# Substitutions in a nanobody against a bacterial LysM domain

The target is a LysM peptidoglycan-binding domain-containing protein from Bacillota, and the binder is a nanobody. Residues are numbered sequentially along each chain as shown, not by an antibody numbering scheme.

Target sequence: MEYLIYRVRKGENAEDVARKTGVAARRICALNNCREEQIEEGVRLLIAQAEGREYVVRPFDSLSSVARRFNVSEKHILENNALTSPTLFIGQKLYV

Starting nanobody: QVQLVESGGGLVQAGGSLRLSCAASGFTFSTYNMYWYRQAPGKEREWVAAIIVLINTAEYADSVKGRFTISRDNAKNTVYLQMNSLKPEDTAVYYCYVFNGNQYWGQGTQVTVSA

All structures and outcomes described here are computed; no experiment has yet tested any of these effects.

## I52D

The first mutant replaces I52, in CDR2 of the nanobody, with aspartate. It is far inferior to the reference, the best design so far, which at this point is the starting nanobody. In the reference, I52 packs against Y3 and L46 of the target. With D52 the model no longer settles on a reliable binding arrangement, so the new side chain cannot be assigned any contacts. A likely reason is that a charged, strongly polar group is poorly suited to a site formed by an aromatic and an aliphatic residue. The reference keeps I52.

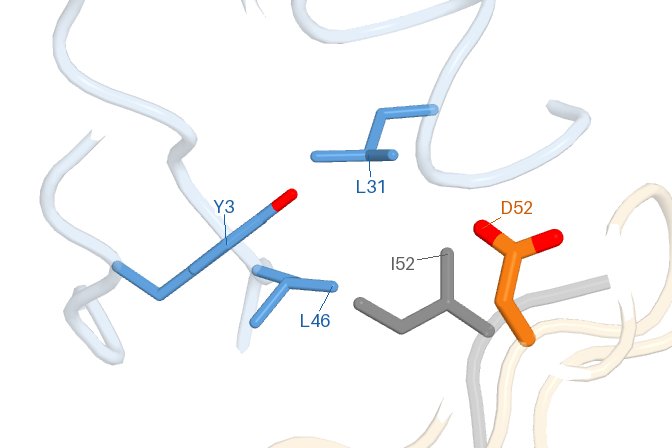
Close-up of I52D laid onto the earlier design's pose, with the old side chain gray, the new one orange, and target residues Y3, L31 and L46 blue. In every panel, a dashed line is a polar contact in that particular model; the text follows the consensus of the predictions, so the two can differ.

## Q103T

The next substitution places threonine at Q103, late in CDR3. This mutant is superior by the score, and T103 is carried forward in the new reference. Before the change, Q103 packs against V43 of the target; afterwards, the shorter T103 makes only marginal contact with it. Elsewhere, I55 in CDR2 gives up its packing on the target's E79. Both differences are losses, so the contacts do not explain the predicted gain. They do suggest that the glutamine's packing on V43 is dispensable.

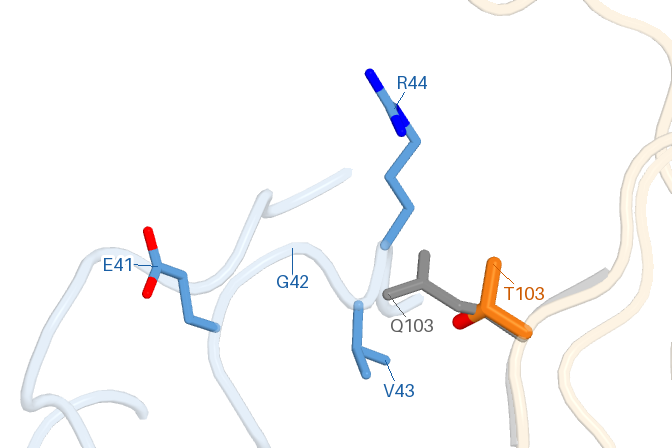
Close-up of Q103T, with the old side chain gray, the new one orange, and target residues E41, G42, V43 and R44 blue.

## L54V

Here L54, in CDR2, becomes valine. The mutant is predicted to impair binding, and the reference retains leucine. L54 reaches four target residues: A30, L31, A82 and T84. V54 keeps the packing on A82 and T84 but loses A30 and L31, while I55 regains its contact with E79. Valine is nonpolar like leucine but smaller, so the reduced coverage of A30 and L31 may account for the decline; the recovered contact at E79 evidently does not compensate for it.

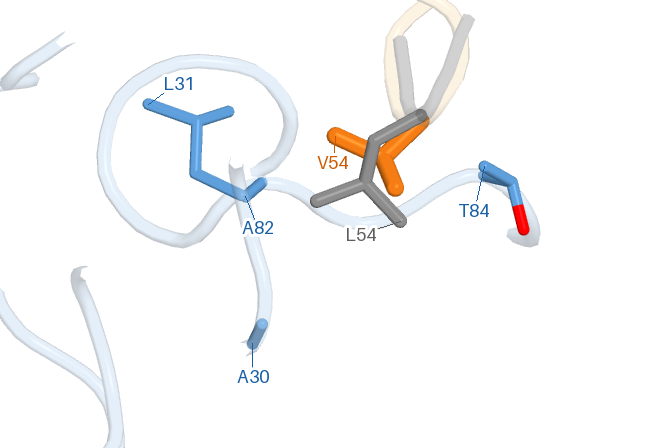
Close-up of L54V, with the old side chain gray, the new one orange, and target residues A30, L31, A82 and T84 blue.

## F99S

This mutant exchanges F99, in the middle of CDR3, for serine. By the score it is far inferior, and F99 stays in the reference. The phenylalanine packs against C34, Q38, V43 and L45 of the target, a broad and largely nonpolar set of neighbors. With S99, the prediction yields no dependable placement of the nanobody. Serine is small and polar, and probably cannot replace the hydrophobic surface that the aromatic ring supplies.

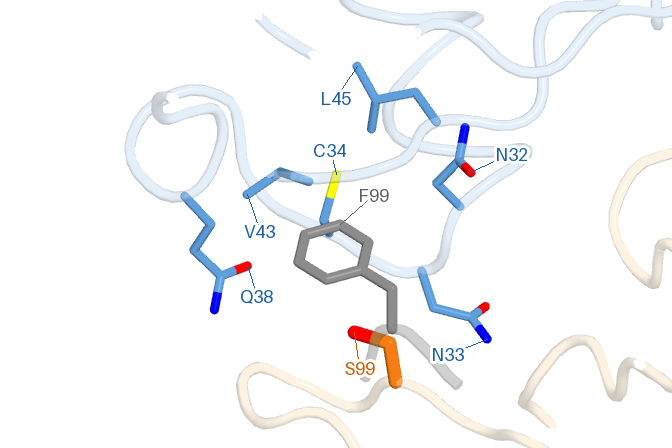
Close-up of F99S, with the old side chain gray, the new one orange, and target residues N32, N33, C34, Q38, V43 and L45 blue.

## I52Y

Position 52 is now given tyrosine in place of isoleucine. The substitution is predicted to impair binding severely and is not carried forward. In the current reference, I52 packs against the target's Y3, L31 and L46. The model finds no trustworthy pose for the tyrosine mutant, so these contacts cannot be traced any further. Tyrosine is much larger than isoleucine, and its bulk may be more than this site accommodates. Together with I52D, the result suggests that both charge and large size are unfavorable here.

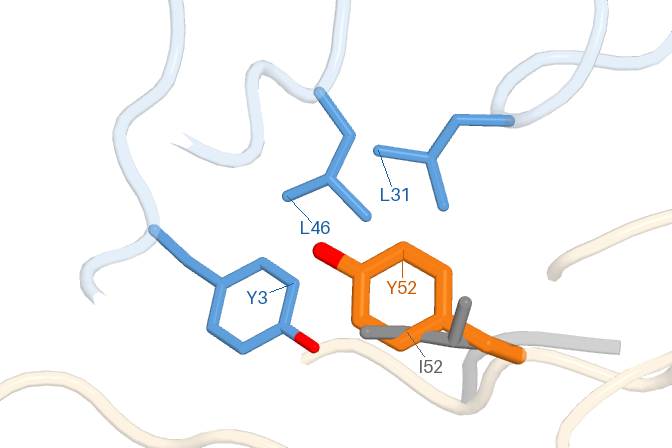
Close-up of I52Y laid onto the earlier design's pose, with the old side chain gray, the new one orange, and target residues Y3, L31 and L46 blue.

## F99M

In this mutant F99 is replaced by methionine, a side chain that is also large and nonpolar but lacks a ring. The mutant is far inferior to the reference, which keeps phenylalanine. F99 again starts from its packing on C34, Q38, V43 and L45 of the target, and again the variant's predicted position is too uncertain to read contacts from. Since methionine retains much of the hydrophobic character, the comparison with F99S suggests that the aromatic ring itself matters at this position.

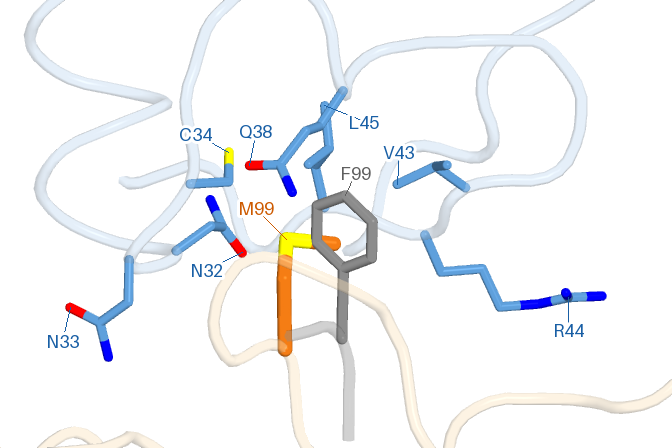
Close-up of F99M, with the old side chain gray, the new one orange, and target residues N32, N33, C34, Q38, V43, R44 and L45 blue.

## Y35M

Methionine is next placed at Y35, in CDR1. The mutant is predicted to improve binding, and M35 enters the reference alongside T103. Y35 packs against I5 and L46 of the target, whereas M35 retains only the packing on I5. L54 also loses its contact with A30. The contact changes therefore offer no explanation for the gain. What they do show is that a flexible, nonpolar side chain can take over part of the tyrosine's role, and that an aromatic ring is not required here as it appears to be at F99.

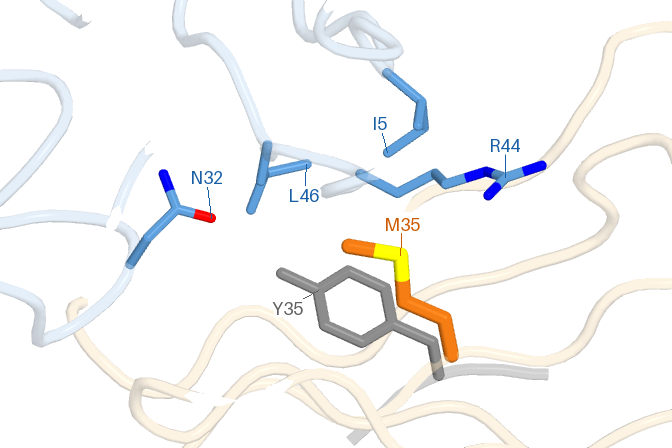
Close-up of Y35M, with the old side chain gray, the new one orange, and target residues I5, N32, R44 and L46 blue.

## Y97F with G101S

Two CDR3 substitutions are combined: Y97 becomes phenylalanine and G101 becomes serine. The double mutant is far inferior by the score, and neither change is retained. Y97 hydrogen-bonds to the backbone of the target's R44 and also packs on that residue; G101 only grazes Q38. No reliable pose emerges for the pair. Phenylalanine lacks the hydroxyl group of tyrosine and so cannot preserve its side-chain hydrogen bond, but with both positions altered at once, the loss cannot be assigned to either.

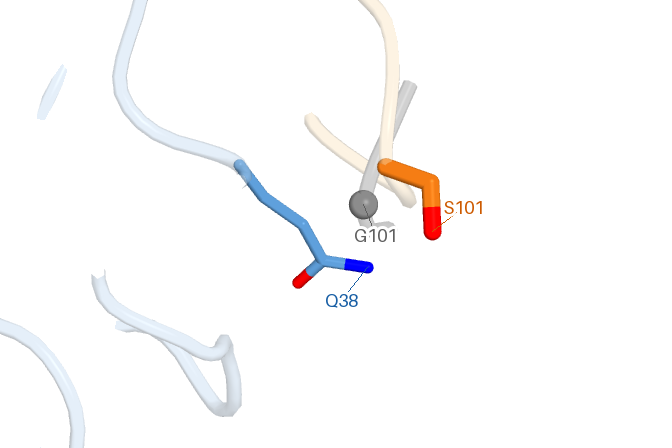
Close-up of G101S laid onto the earlier design's pose, with the old side chain gray, the new one orange, and target residue Q38 blue.

## Y32L

Leucine now replaces Y32, in CDR1. Binding is predicted to be strongly impaired, and the reference is unchanged. Both the original tyrosine and the new leucine pack against N33 of the target. The recorded loss lies next door, where the backbone of the nanobody's T31 no longer hydrogen-bonds to that same N33. This missing bond may contribute to the decline, though it is a modest change beside so large an effect.

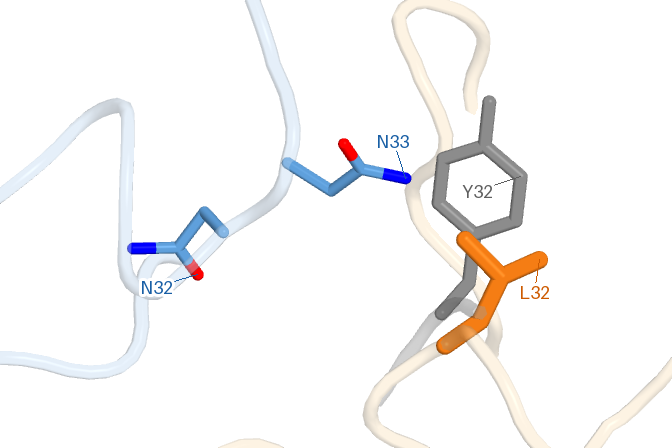
Close-up of Y32L, with the old side chain gray, the new one orange, and target residues N32 and N33 blue.

## N33T

The nanobody's own N33, in CDR1, is exchanged for threonine. The mutant is far inferior to the reference, and asparagine is kept. The N33 side chain hydrogen-bonds to the backbone of the target's L31; T33 packs on L46 instead. Nearby, T31 gains a hydrogen bond to the target's N33, and L54 trades its packing on L31 for packing on L78. These gains do not rescue the design, which suggests that the lost hydrogen bond to L31 is important.

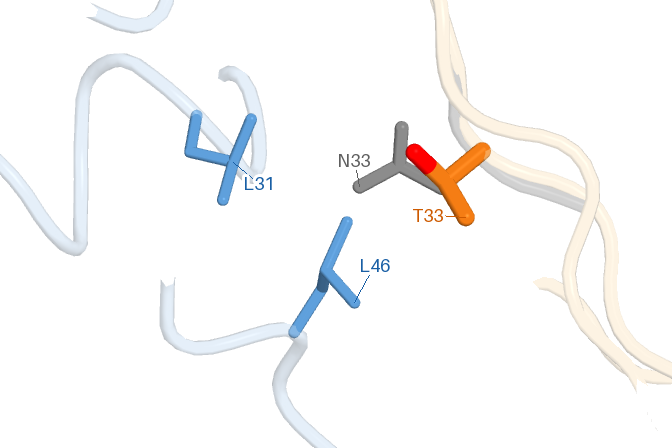
Close-up of N33T, the old binder laid onto the new pose, with the old side chain gray, the new one orange, and target residues L31 and L46 blue.

## N33D

Aspartate is then tried at the same CDR1 position. By the score this mutant, too, is far inferior, and N33 remains. Aspartate is close to asparagine in size but carries a negative charge. D33 loses the hydrogen bond to the backbone of L31 and makes only slight contact with L31, N32 and L46 of the target. Similar size is evidently not enough; the neutral amide of asparagine appears to be what suits this site.

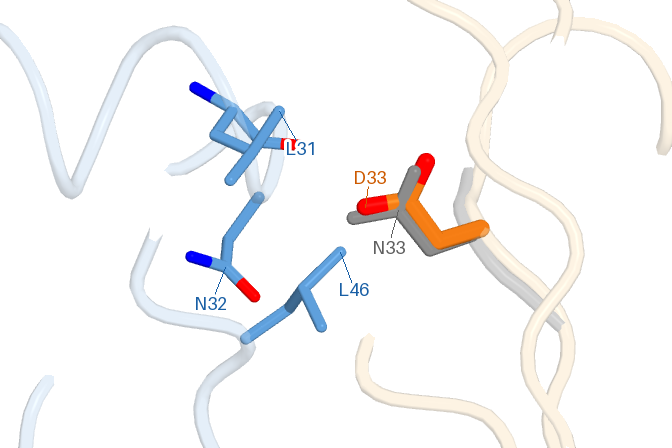
Close-up of N33D, the old binder laid onto the new pose, with the old side chain gray, the new one orange, and target residues L31, N32 and L46 blue.

## N33V

The third substitution at N33 introduces valine. It is predicted to impair binding by a large margin and is set aside. V33 packs on L31 and L46 of the target but cannot form the side-chain hydrogen bond to the L31 backbone. Around it, M35 gains packing on L45 and I52 gains packing on L31, while L54 loses L31. Additional nonpolar contact thus accompanies a much poorer result, which again points to the hydrogen bond as the feature worth keeping.

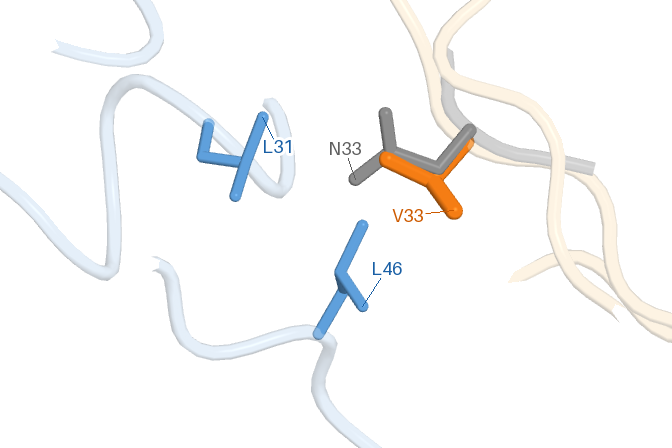
Close-up of N33V, the old binder laid onto the new pose, with the old side chain gray, the new one orange, and target residues L31 and L46 blue.

## G101L

Leucine is introduced at G101, in CDR3, this time with Y97 intact. The mutant is far inferior, and glycine stays in the reference. G101 has only a marginal contact with the target's Q38, so little direct interaction is at stake, yet the leucine variant has no dependable pose. The added bulk may be difficult to accommodate in this part of the loop. The result concerns leucine alone and does not settle the effect of serine in the earlier double mutant.

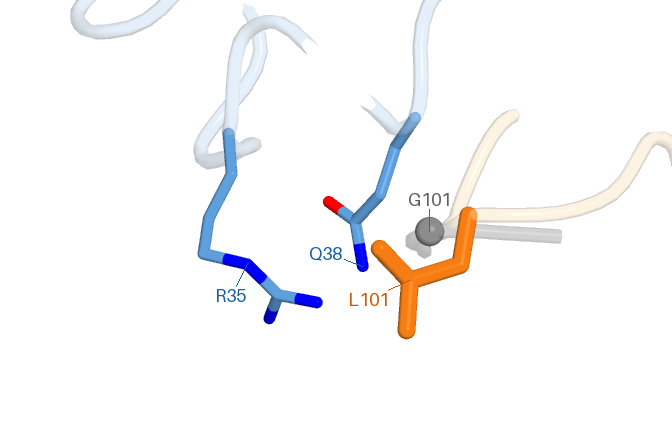
Close-up of G101L laid onto the earlier design's pose, with the old side chain gray, the new one orange, and target residues R35 and Q38 blue.

## I52T with L54S

Two CDR2 residues change together: I52 to threonine and L54 to serine. The double mutant is superior by the score, and both substitutions join the reference. T52 preserves the packing on Y3 and L46 of the target, whereas S54 has no lasting contact in place of the leucine's packing on L31. Elsewhere, T31 gains a hydrogen bond to the target's N33, M35 packs on R44, and T57 packs on Y3. These new contacts may offset the loss at position 54, but the separate contributions of the two substitutions remain unknown.

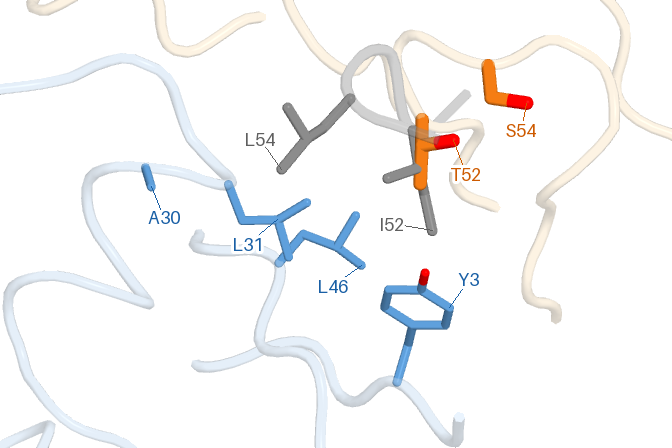
Close-up of I52T and L54S, with the old side chains gray, the new ones orange, and target residues Y3, A30, L31 and L46 blue.

## T52I with F99R

This mutant restores isoleucine at T52 and places arginine at F99. Binding is predicted to be severely impaired, and the reference keeps T52 and F99. Before the change, T52 packs on Y3 and L46 of the target, and F99 on C34, Q38, V43 and L45. Afterwards neither new side chain can be placed with confidence. A charged arginine seems a poor match for the largely nonpolar surroundings of F99, but the paired design does not isolate its effect from that of I52.

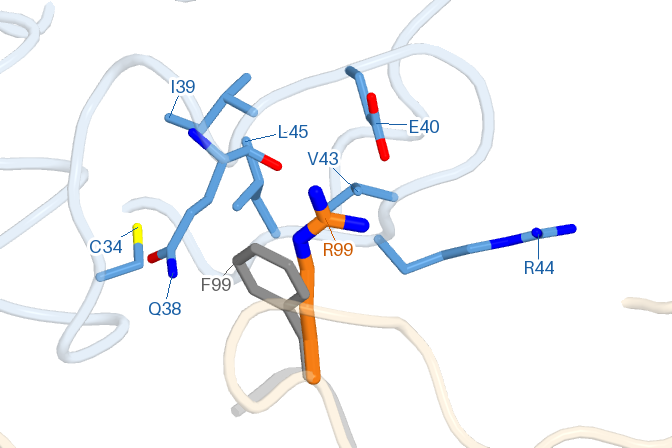
Close-up of F99R laid onto the earlier design's pose, with the old side chain gray, the new one orange, and target residues C34, Q38, I39, E40, V43, R44 and L45 blue.

## Y32Q

Glutamine takes the place of Y32 in CDR1. The mutant is inferior to the reference, though by less than the leucine variant at this position, and tyrosine is retained. Y32 packs against the target's N33; Q32 merely brushes N32 and N33, and the side-chain hydrogen bond from T31 to N33 disappears. Glutamine is polar but has no aromatic ring, and its weaker packing may explain the decline.

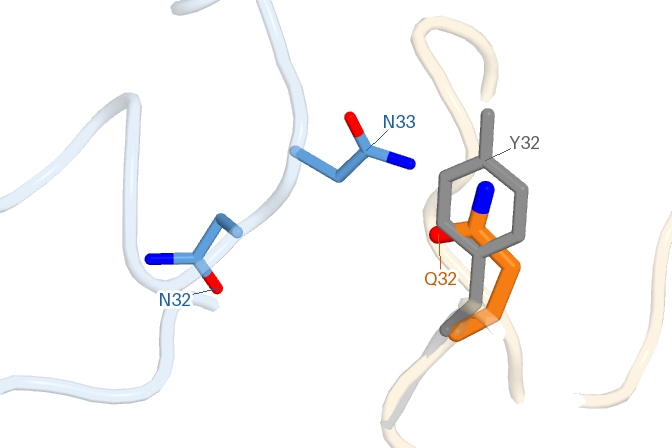
Close-up of Y32Q, the old binder laid onto the new pose, with the old side chain gray, the new one orange, and target residues N32 and N33 blue.

## The final design

The overall best is the reference carrying Y35M, I52T, L54S and Q103T. It is predicted to be far superior to the starting nanobody.

Final nanobody: QVQLVESGGGLVQAGGSLRLSCAASGFTFSTYNMMWYRQAPGKEREWVAAITVSINTAEYADSVKGRFTISRDNAKNTVYLQMNSLKPEDTAVYYCYVFNGNTYWGQGTQVTVSA

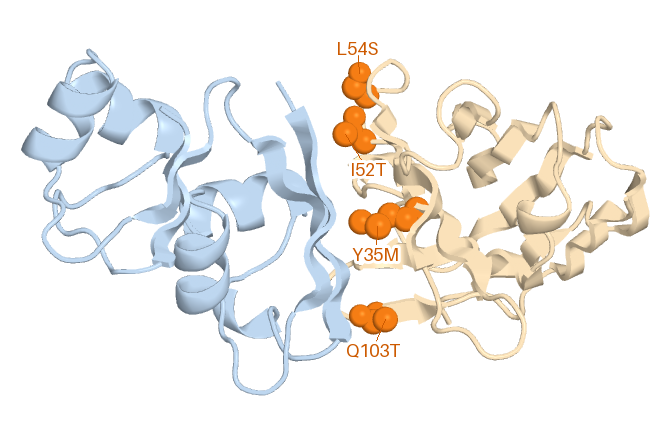
The whole final complex, with the target pale blue, the binder pale orange, and the side chains that differ from the start shown as orange spheres.

## What this target favors in a binder

The predictions favor an aromatic anchor in CDR3. F99 covers the target's C34, Q38, V43 and L45, and neither serine nor methionine replaces it; arginine also fails, though only in a paired test. Nearby, Y97 bonds to the backbone of R44 and packs on it, a role worth preserving although it is never tested alone. Leucine should be avoided at G101.

In CDR1, N33 should remain asparagine: threonine, aspartate and valine all lose its hydrogen bond to the L31 backbone, and all are far inferior. Y32 is best left as tyrosine beside the target's N33. Position 35 accepts methionine, which in the final model packs on I5, R44 and L46.

In CDR2, position 52 favors a modest side chain against Y3 and L46, without charge or large aromatic bulk. Threonine works there together with S54, but its own share of the gain is unresolved. At position 54, valine alone is unfavorable, while serine is acceptable alongside T52. At position 103, threonine is preferred to glutamine for reasons the contacts leave open. In general, the number of contacts is a poor guide here; keeping the F99 packing and the N33 hydrogen bond appears to matter more.